Mutations in a nanobody modelled against a bacterial peptidase M4 domain

The target is a bacterial protein containing a peptidase M4 C-terminal domain, and the binder is a nanobody (VHH) of 113 residues.

Target sequence: MNRGALKGPFFYGRRKPLPRNGGVHTNSGIVNKAAYLLSQGGTHYGVSVTGIGRDKMGNIFYRALAYYLTPTANFSQLRAACVQAAADLYGSTSQEVNAVKQAFNAVGVY

Starting binder sequence: QVQLQESGGGLVQPGGSLRLSCAASGTGSLGFLMGWYRQAPGKERELVASIFGDDGAFYAESVEGRFTISRDNVKNTLYLQMNSLKPEDTAMYYCRDFSTFSWGQGTQVTVSS

In silico complex, binder last:
């Protein structure tokens, strides 16, 4: 039985900035683009995304991965996990929840 | 499709160190969002560390300060440096690529005196 609410109110990892290593190849896949848009904002295929910054983007994704995403997840389940994570961290009616939805809309994940 | 292979596990005493590697092979490369998970016997897999390209790394509270995730994009390899190991770190360790949701096959870490 999966009980997301059993994971406690706000147990999440702590962000540590990495030294920039000058990566030669970056993956430009759907998750990468959604995370970028969520962090920096922008318009992608006519969908505008309000950027919320690297720290909030990372907190949302970490909580989603740690507490809500199952081993057999797909992209739609990742979206749902990130929406729930943002709601846990910032409130269900927050700008952060809205930005998560915008970012995934922009990359075609509903 | 990326294939992931973990290595570097083994038996180590409490307080010891190990460095795990996760190599991407075939025609794929490591994704932007990667994570290390672990699964102890009888438990569900849990995330212990994640890395977001060059933007940062995140850690579970149980491993913060002891584990360091890193990547080498030239070698196409993800690493987990594990220091100050405790018996409760005993688990099968898996890397995961969230661009494809692929898993590696796992590498066993056993911490016991």
């Amino acid at each position: 039985m999966n009980r997301g609410a059993l994971k406690g109110p706000f147990f999440y990892g702590r962000r540590k900035p990495l030294p920039r290593n000058g990566g030669v190849h970056t993956n430009s896949g759907i998750v990468n683009k959604a995370a970028y848009l969520l962090s920096q904002g922008g318009t992608h295929y006519g969908v505008s995304v309000t950027g919320i910054g690297r720290d909030k983007m990372g907190n949302i994704f970490y909580r989603a991965l740690a507490y809500y995403l199952t081993p057999t997840a797909n992209f739609s389940q990742l979206r749902a996990a990130c929406v729930q994570a943002a709601a846990d961290l910032y409130g269900s009616t927050s700008q952060e929840v809205n930005a998560v939805k915008q970012a995934f809309n922009a990359v075609g994940v509903y | 499709q990326v294939q992931l292979q973990e290595s570097g596990g083994g038996l180590v005493q409490p307080g010891g160190s190990l460095r795990l590697s996760c190599a991407a092979s075939g025609t794929g490369s490591l994704g932007f969002l990667m994570g290390w998970y672990r699964q102890a016997p009888g438990k569900e897999r849990e995330l212990v560390a994640s890395i977001f390209g060059d933007d940062g790394a995140f850690y579970a509270e149980s491993v913060e300060g002891r584990f360091t995730i890193s990547r080498d994009n030239v070698k196409n390899t993800l690493y987990l440096q594990m220091n100050s190991l405790k018996p409760e770190d005993t688990a099968m360790y898996y890397c995961r690529d969230f661009s494809t949701f692929s898993w590696g096959q796992g590498t066993q870490v056993t911490v016991s005196s």

The site is largely helical. Target residues M57, G58, F61, Y62 and L65 form a mostly nonpolar surface, with V31 and N32 nearby and a loop from L69 to N74 alongside. Numbering is sequential along each chain and follows no antibody scheme. No design here has been made or assayed, and all structures and binding effects are computed.

In the starting model, binder L33, L47, F52, F58 and F98 cover the nonpolar surface, F32 lies against target N32, and R96, F101 and W103 engage the loop. Each step makes one mutation in the template, the best design up to that point, and is judged against it.

The first step, F to P at position 58 in CDR2, is disfavored by the calculation. Binder F58 rests on target G58 and Y62, whereas the proline variant yields no reliable binding geometry. Proline removes the aromatic ring and constrains the backbone, and either change might be responsible.

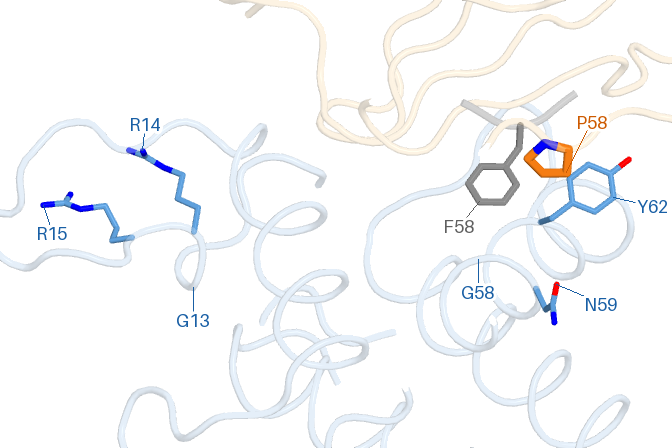
F to P at binder position 58 near target G58, N59 and Y62, with the old side chain gray, the new one orange and target residues blue. In every panel, a dashed line is a polar contact in that particular model; the text goes by what most predictions agree on, which may be fewer bonds.

G to Y at position 56, also in CDR2, has a large positive predicted effect. The glycine only grazes target R15 and K16. With the binder repositioned, the tyrosine lies against target F11, R54, M57 and G58 and forms a hydrogen bond to the R54 backbone, while binder F58 reaches target P9. A large side chain probably buries surface that glycine leaves open. Y56 enters the template.

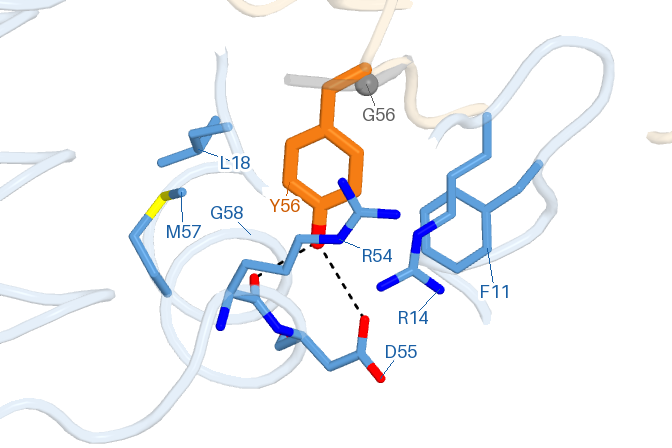
G to Y at position 56 with target F11, R54, M57 and G58, the old binder overlaid on the new pose.

F to A at position 98 in CDR3 is disfavored by the calculation. The phenylalanine spans target L65 and L69, but alanine reaches only L65. The binder moves, gaining some contacts through F32 and F52 and losing others, including that of binder L33 with target L65. The ring appears to supply hydrophobic coverage that this rearrangement cannot replace.

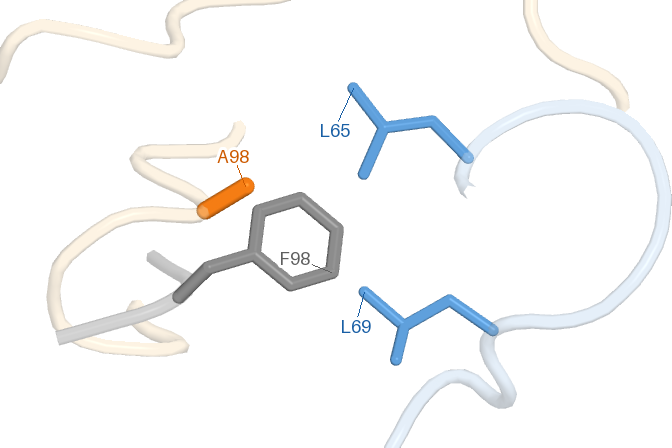
F to A at position 98 beside target L65 and L69.

For F to Q at position 32 in CDR1, the predicted effect is strongly negative. Binder F32 sits against target N32, and with glutamine the complex cannot be modelled with confidence. An amide might seem a natural partner for asparagine, but the result suggests that the ring's broad face matters more.

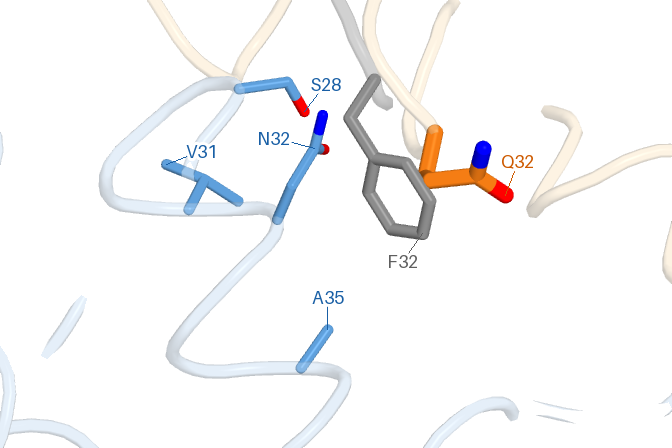
F to Q at position 32 near target S28, V31, N32 and A35.

The next step, F to L at position 98, is strongly disfavored. Like alanine, leucine keeps target L65 and loses L69. The pose changes, and binder Y56 gives up target F11 and its bond to the R54 backbone while picking up R15. Hydrophobicity alone seems insufficient without the reach of phenylalanine, although these contacts do not clearly explain why leucine fares worse than alanine.

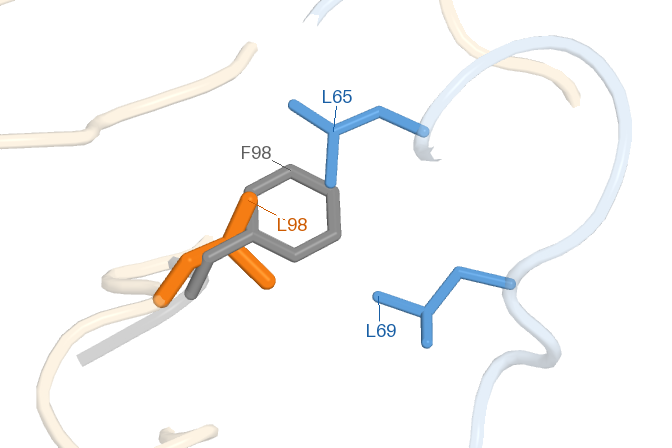
F to L at position 98 beside target L65 and L69.

D to T at position 55 in CDR2 has a large negative predicted effect. In the template, binder D55 lies against target R15 and forms a salt bridge with it. Threonine instead bonds to the backbone of target P9, in an altered pose that loses the Y56 contact with target F11 and the F58 contact with P9. A neutral hydroxyl is probably a poor substitute for the charge pair.

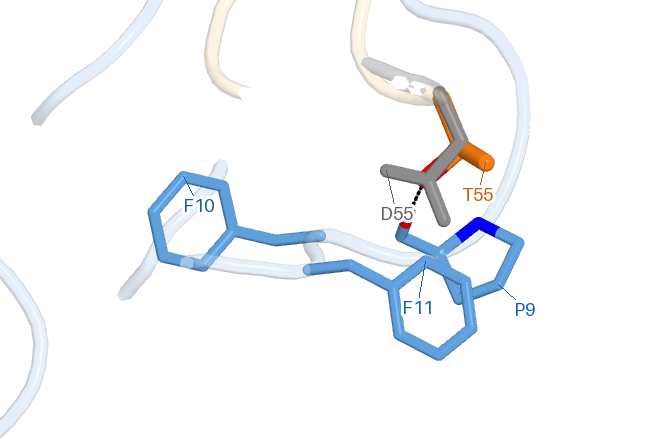
D to T at position 55 with target P9, F10 and F11, the old binder overlaid on the new pose.

The calculation disfavors Y to K at position 59 in CDR2. The tyrosine only brushes target F10 and Y62, and lysine retains just the marginal contact with Y62. The binder shifts, again parting from target F11 and P9. With so little direct contact, the cause is unclear, though the added positive charge may contribute.

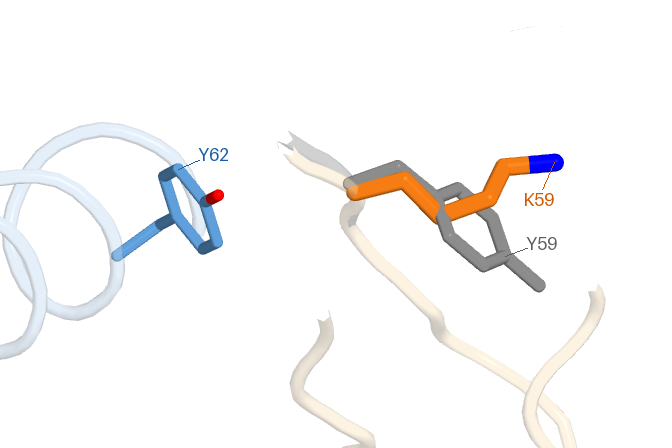
Y to K at position 59 near target Y62, the old binder overlaid on the new pose.

S to I at position 50 in CDR2 is favored by the calculation. Serine hardly reaches target Y62 and L65, while isoleucine packs against both, plausibly filling a nonpolar gap. As the pose adjusts, binder F58 gains target N59. The contacts with target F11 and P9 disappear here too, so their loss alone is unlikely to explain the earlier declines. I50 joins Y56 in the template.

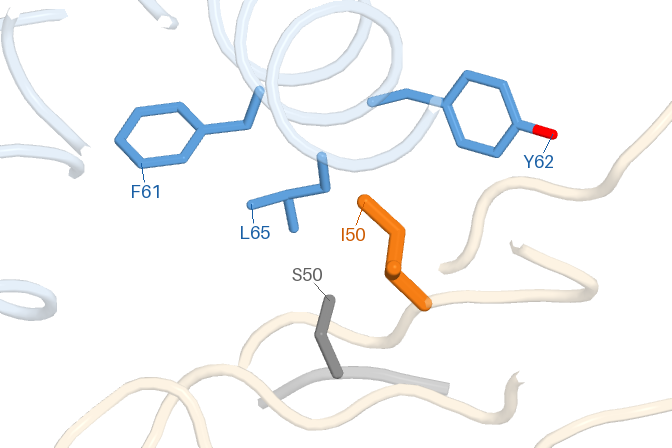
S to I at position 50 beside target F61, Y62 and L65.

Y to L at position 56 is neutral in the calculation. In the current template, the tyrosine lies along target R54 and hydrogen bonds to the backbone of target R54 and D55 and to the D55 side chain. Leucine keeps only the packing on R54, and binder D54 gains a salt bridge to that arginine. Either the hydrogen bonds add little or the new charge pair offsets them. The template keeps Y56.

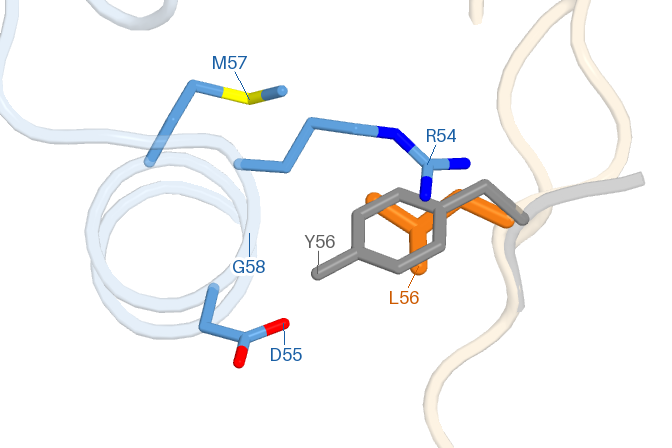
Y to L at position 56 with target R54, D55, M57 and G58.

T to N at position 100 in CDR3 makes no appreciable predicted difference. Neither residue has a persistent contact with the target, which probably explains the tolerance. The pose moves and binder Y56 loses its bond to the target D55 backbone, at no evident cost. T100 is retained.

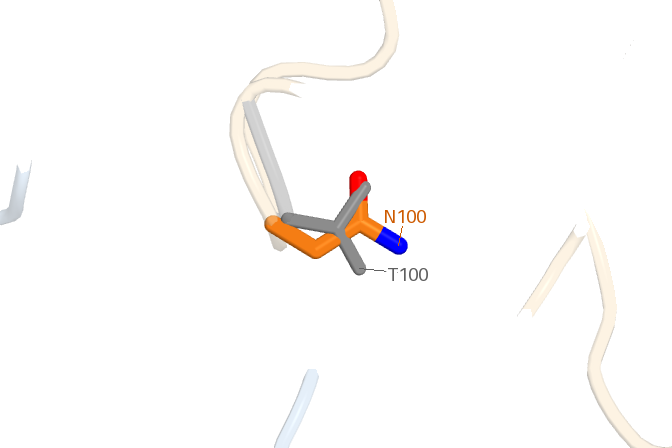
T to N at position 100, the old binder overlaid on the new pose, with no target residue near enough to draw.

F to L at position 101 in CDR3 is neither favored nor disfavored. The phenylalanine contacts target L69, A73, N74, F75 and L78, whereas leucine, in a shifted pose, keeps only N74 and F75. The bond from binder Y56 to the target D55 backbone is again lost. The smaller footprint does not account for the level result, and F101 stays.

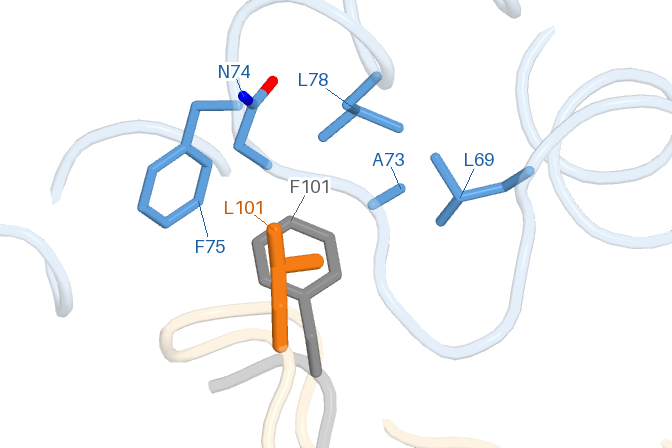
F to L at position 101 with target L69, A73, N74, F75 and L78.

The predicted effect of F to Y at position 32 is negligible. Binder F32 now lies against target F10 and N32. Tyrosine, with some movement of the binder, contacts V31 and N32. Preserving the aromatic ring appears to be enough, and the hydroxyl brings no clear benefit. The template is unchanged.

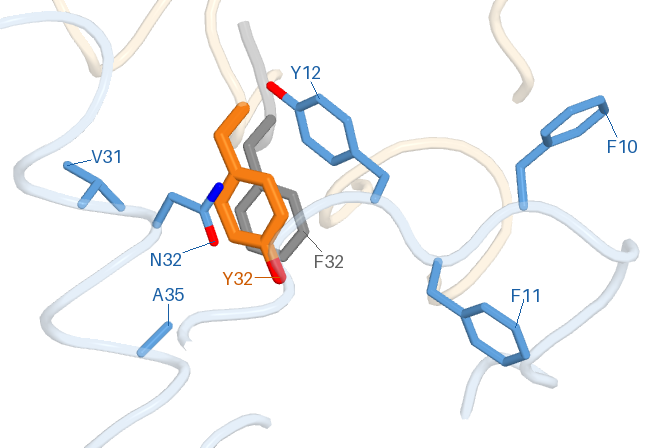
F to Y at position 32 with target F10, V31, N32 and their neighbors.

F to V at position 32 is strongly disfavored by the calculation. Valine still meets target N32 but loses F10, and the repositioned binder gains a hydrogen bond from S99 to the target S28 backbone. Tyrosine also loses F10 without penalty, so the missing ring is a likelier cause than that particular contact.

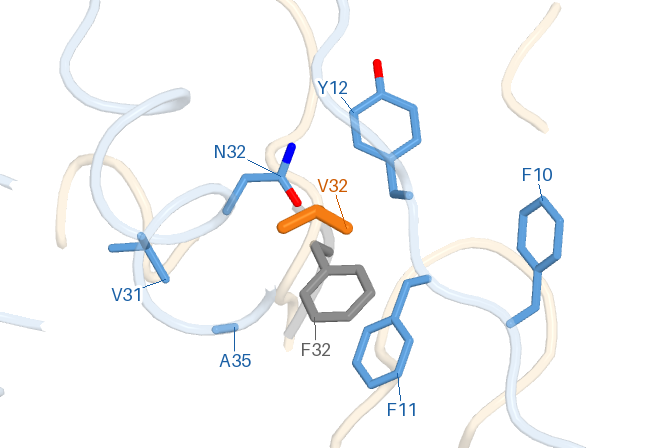
F to V at position 32 with target F10, V31, N32 and their neighbors.

With F to M at position 32, the predicted effect is large and negative. Methionine keeps target N32 and trades F10 for P19. The pose changes, costing the Y56 bond to the target D55 backbone and the F58 contact with target N59. Together with glutamine, valine and tyrosine, this suggests a need for a flat aromatic side chain that a flexible hydrophobic one cannot meet.

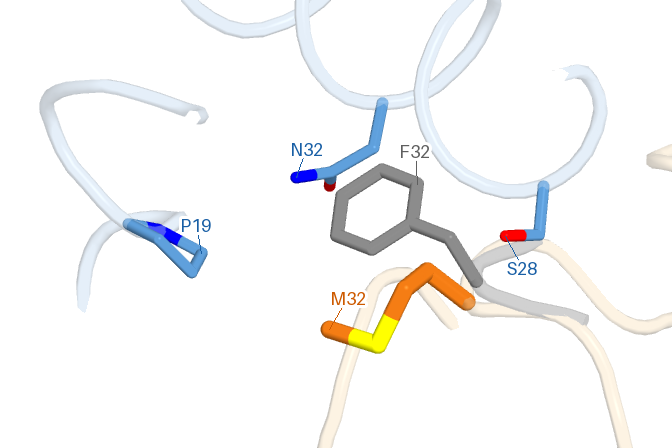
F to M at position 32 with target P19, S28 and N32, the old binder overlaid on the new pose.

F to L at position 58 has a positive predicted effect. Leucine keeps the phenylalanine's contacts with target G58 and Y62 and gives up N59. Binder Y56 settles against target G58 and loses its hydrogen bonds to target D55. A smaller hydrophobic residue without proline's backbone constraint may let this part of CDR2 fit the helix better, though the contacts do not establish this. L58 is carried forward with I50 and Y56.

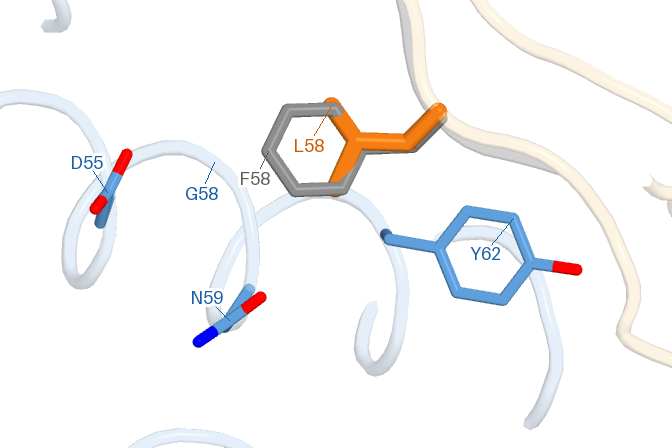
F to L at position 58 with target D55, G58, N59 and Y62.

D to Q at position 54 in CDR2 leaves the prediction essentially unchanged. The aspartate makes only glancing contact with target F10 and R54, and glutamine has no lasting partner. This charge seems to contribute little in the present template, which keeps D54.

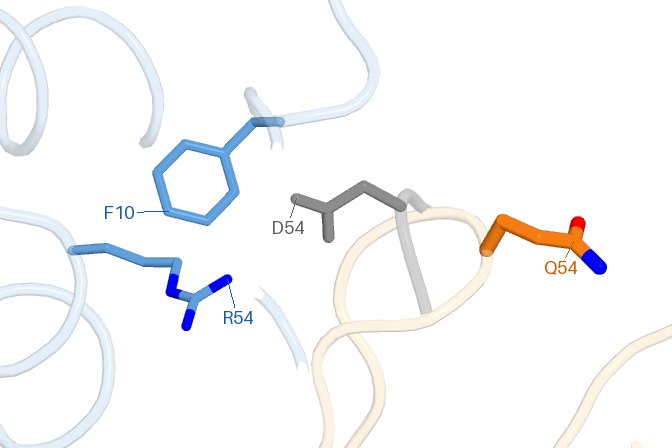
D to Q at position 54 near target F10 and R54.

Y to E at position 56 is disfavored by the calculation. The tyrosine rests on target R54 and G58. Glutamate keeps R54 and forms a salt bridge with it, but loses G58 and brings its negative charge close to target D55. Repulsion and the cost of partly burying a carboxylate probably outweigh the salt bridge.

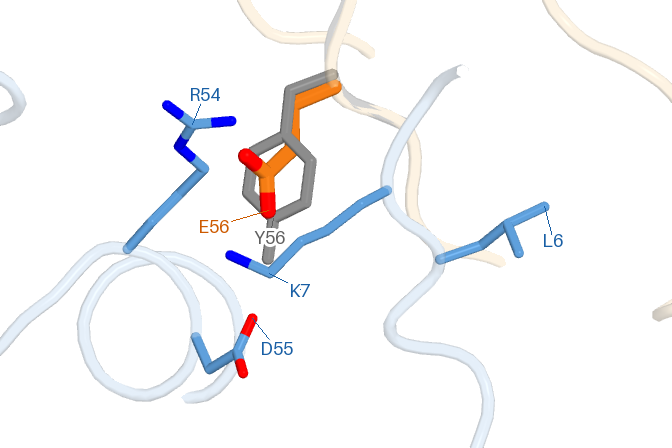
Y to E at position 56 with target L6, K7, R54 and D55.

For Y to Q at position 59, the predicted effect is neutral. Both side chains do little more than skim target Y62. The ring therefore looks dispensable, and the earlier result with lysine may reflect its charge or the different template. Y59 remains.

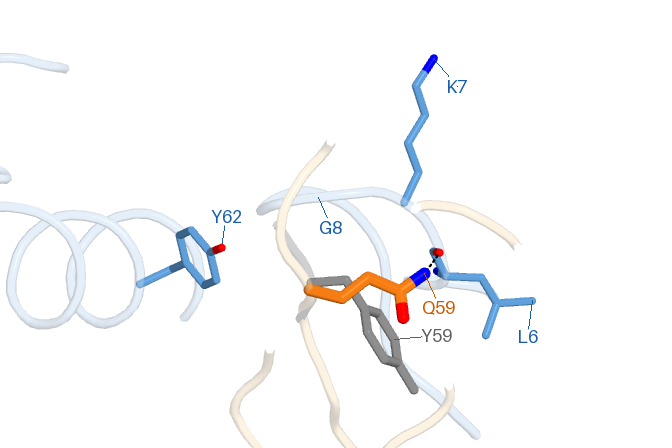
Y to Q at position 59 with target L6, K7, G8 and Y62, the old binder overlaid on the new pose.

Y to L at position 56, now tried in the template containing L58, again has no appreciable predicted effect. Leucine holds target R54 and loses G58. Since glutamate loses the same contact and is disfavored, the position seems to want uncharged bulk against R54, whether aromatic or aliphatic. Y56 is kept.

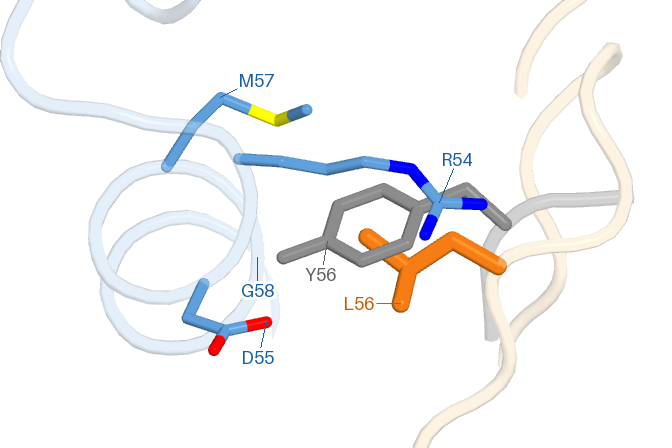
Y to L at position 56, in the template containing L58, with target R54, D55, M57 and G58.

The best design carries S to I at position 50, G to Y at position 56 and F to L at position 58, all in CDR2. The calculation strongly favors it over the starting binder, and its interface is modelled with confidence.

Final binder sequence: QVQLQESGGGLVQPGGSLRLSCAASGTGSLGFLMGWYRQAPGKERELVAIIFGDDYALYAESVEGRFTISRDNVKNTLYLQMNSLKPEDTAMYYCRDFSTFSWGQGTQVTVSS

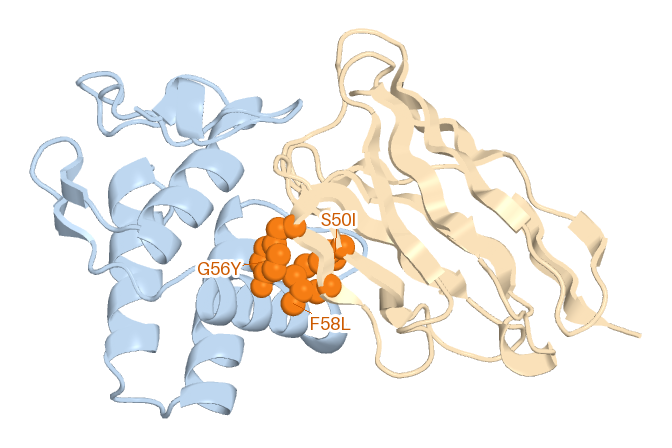
The whole final complex, with the target pale blue, the binder pale orange and the side chains that differ from the start as orange spheres.

The predictions favor a binder that covers the target's helical surface with nonpolar side chains of suitable size. They favor isoleucine over serine at binder position 50, against target Y62 and L65, and leucine over phenylalanine at 58, against target G58 and Y62. Position 56 is best served by a bulky uncharged residue, tyrosine or leucine, on target R54. Position 32 calls for an aromatic ring against target N32, and position 98 for phenylalanine spanning target L65 and L69.

Binder L33, L47 and F52 complete the nonpolar contact, while Y37, R96 and W103 hydrogen bond to the target backbone and the A60 backbone bonds to target Y62. These residues are never varied, so their importance is inferred from the model alone. Position 101 accepts phenylalanine or leucine near target F75, and positions 54, 59 and 100 tolerate the neutral amides tried.

The predictions argue against nonaromatic residues at 32, smaller side chains at 98, proline at 58, lysine at 59, and glycine or a negative charge at 56. They also favor keeping aspartate over threonine at binder position 55, although its salt bridge to target R15 is not among the final model's contacts.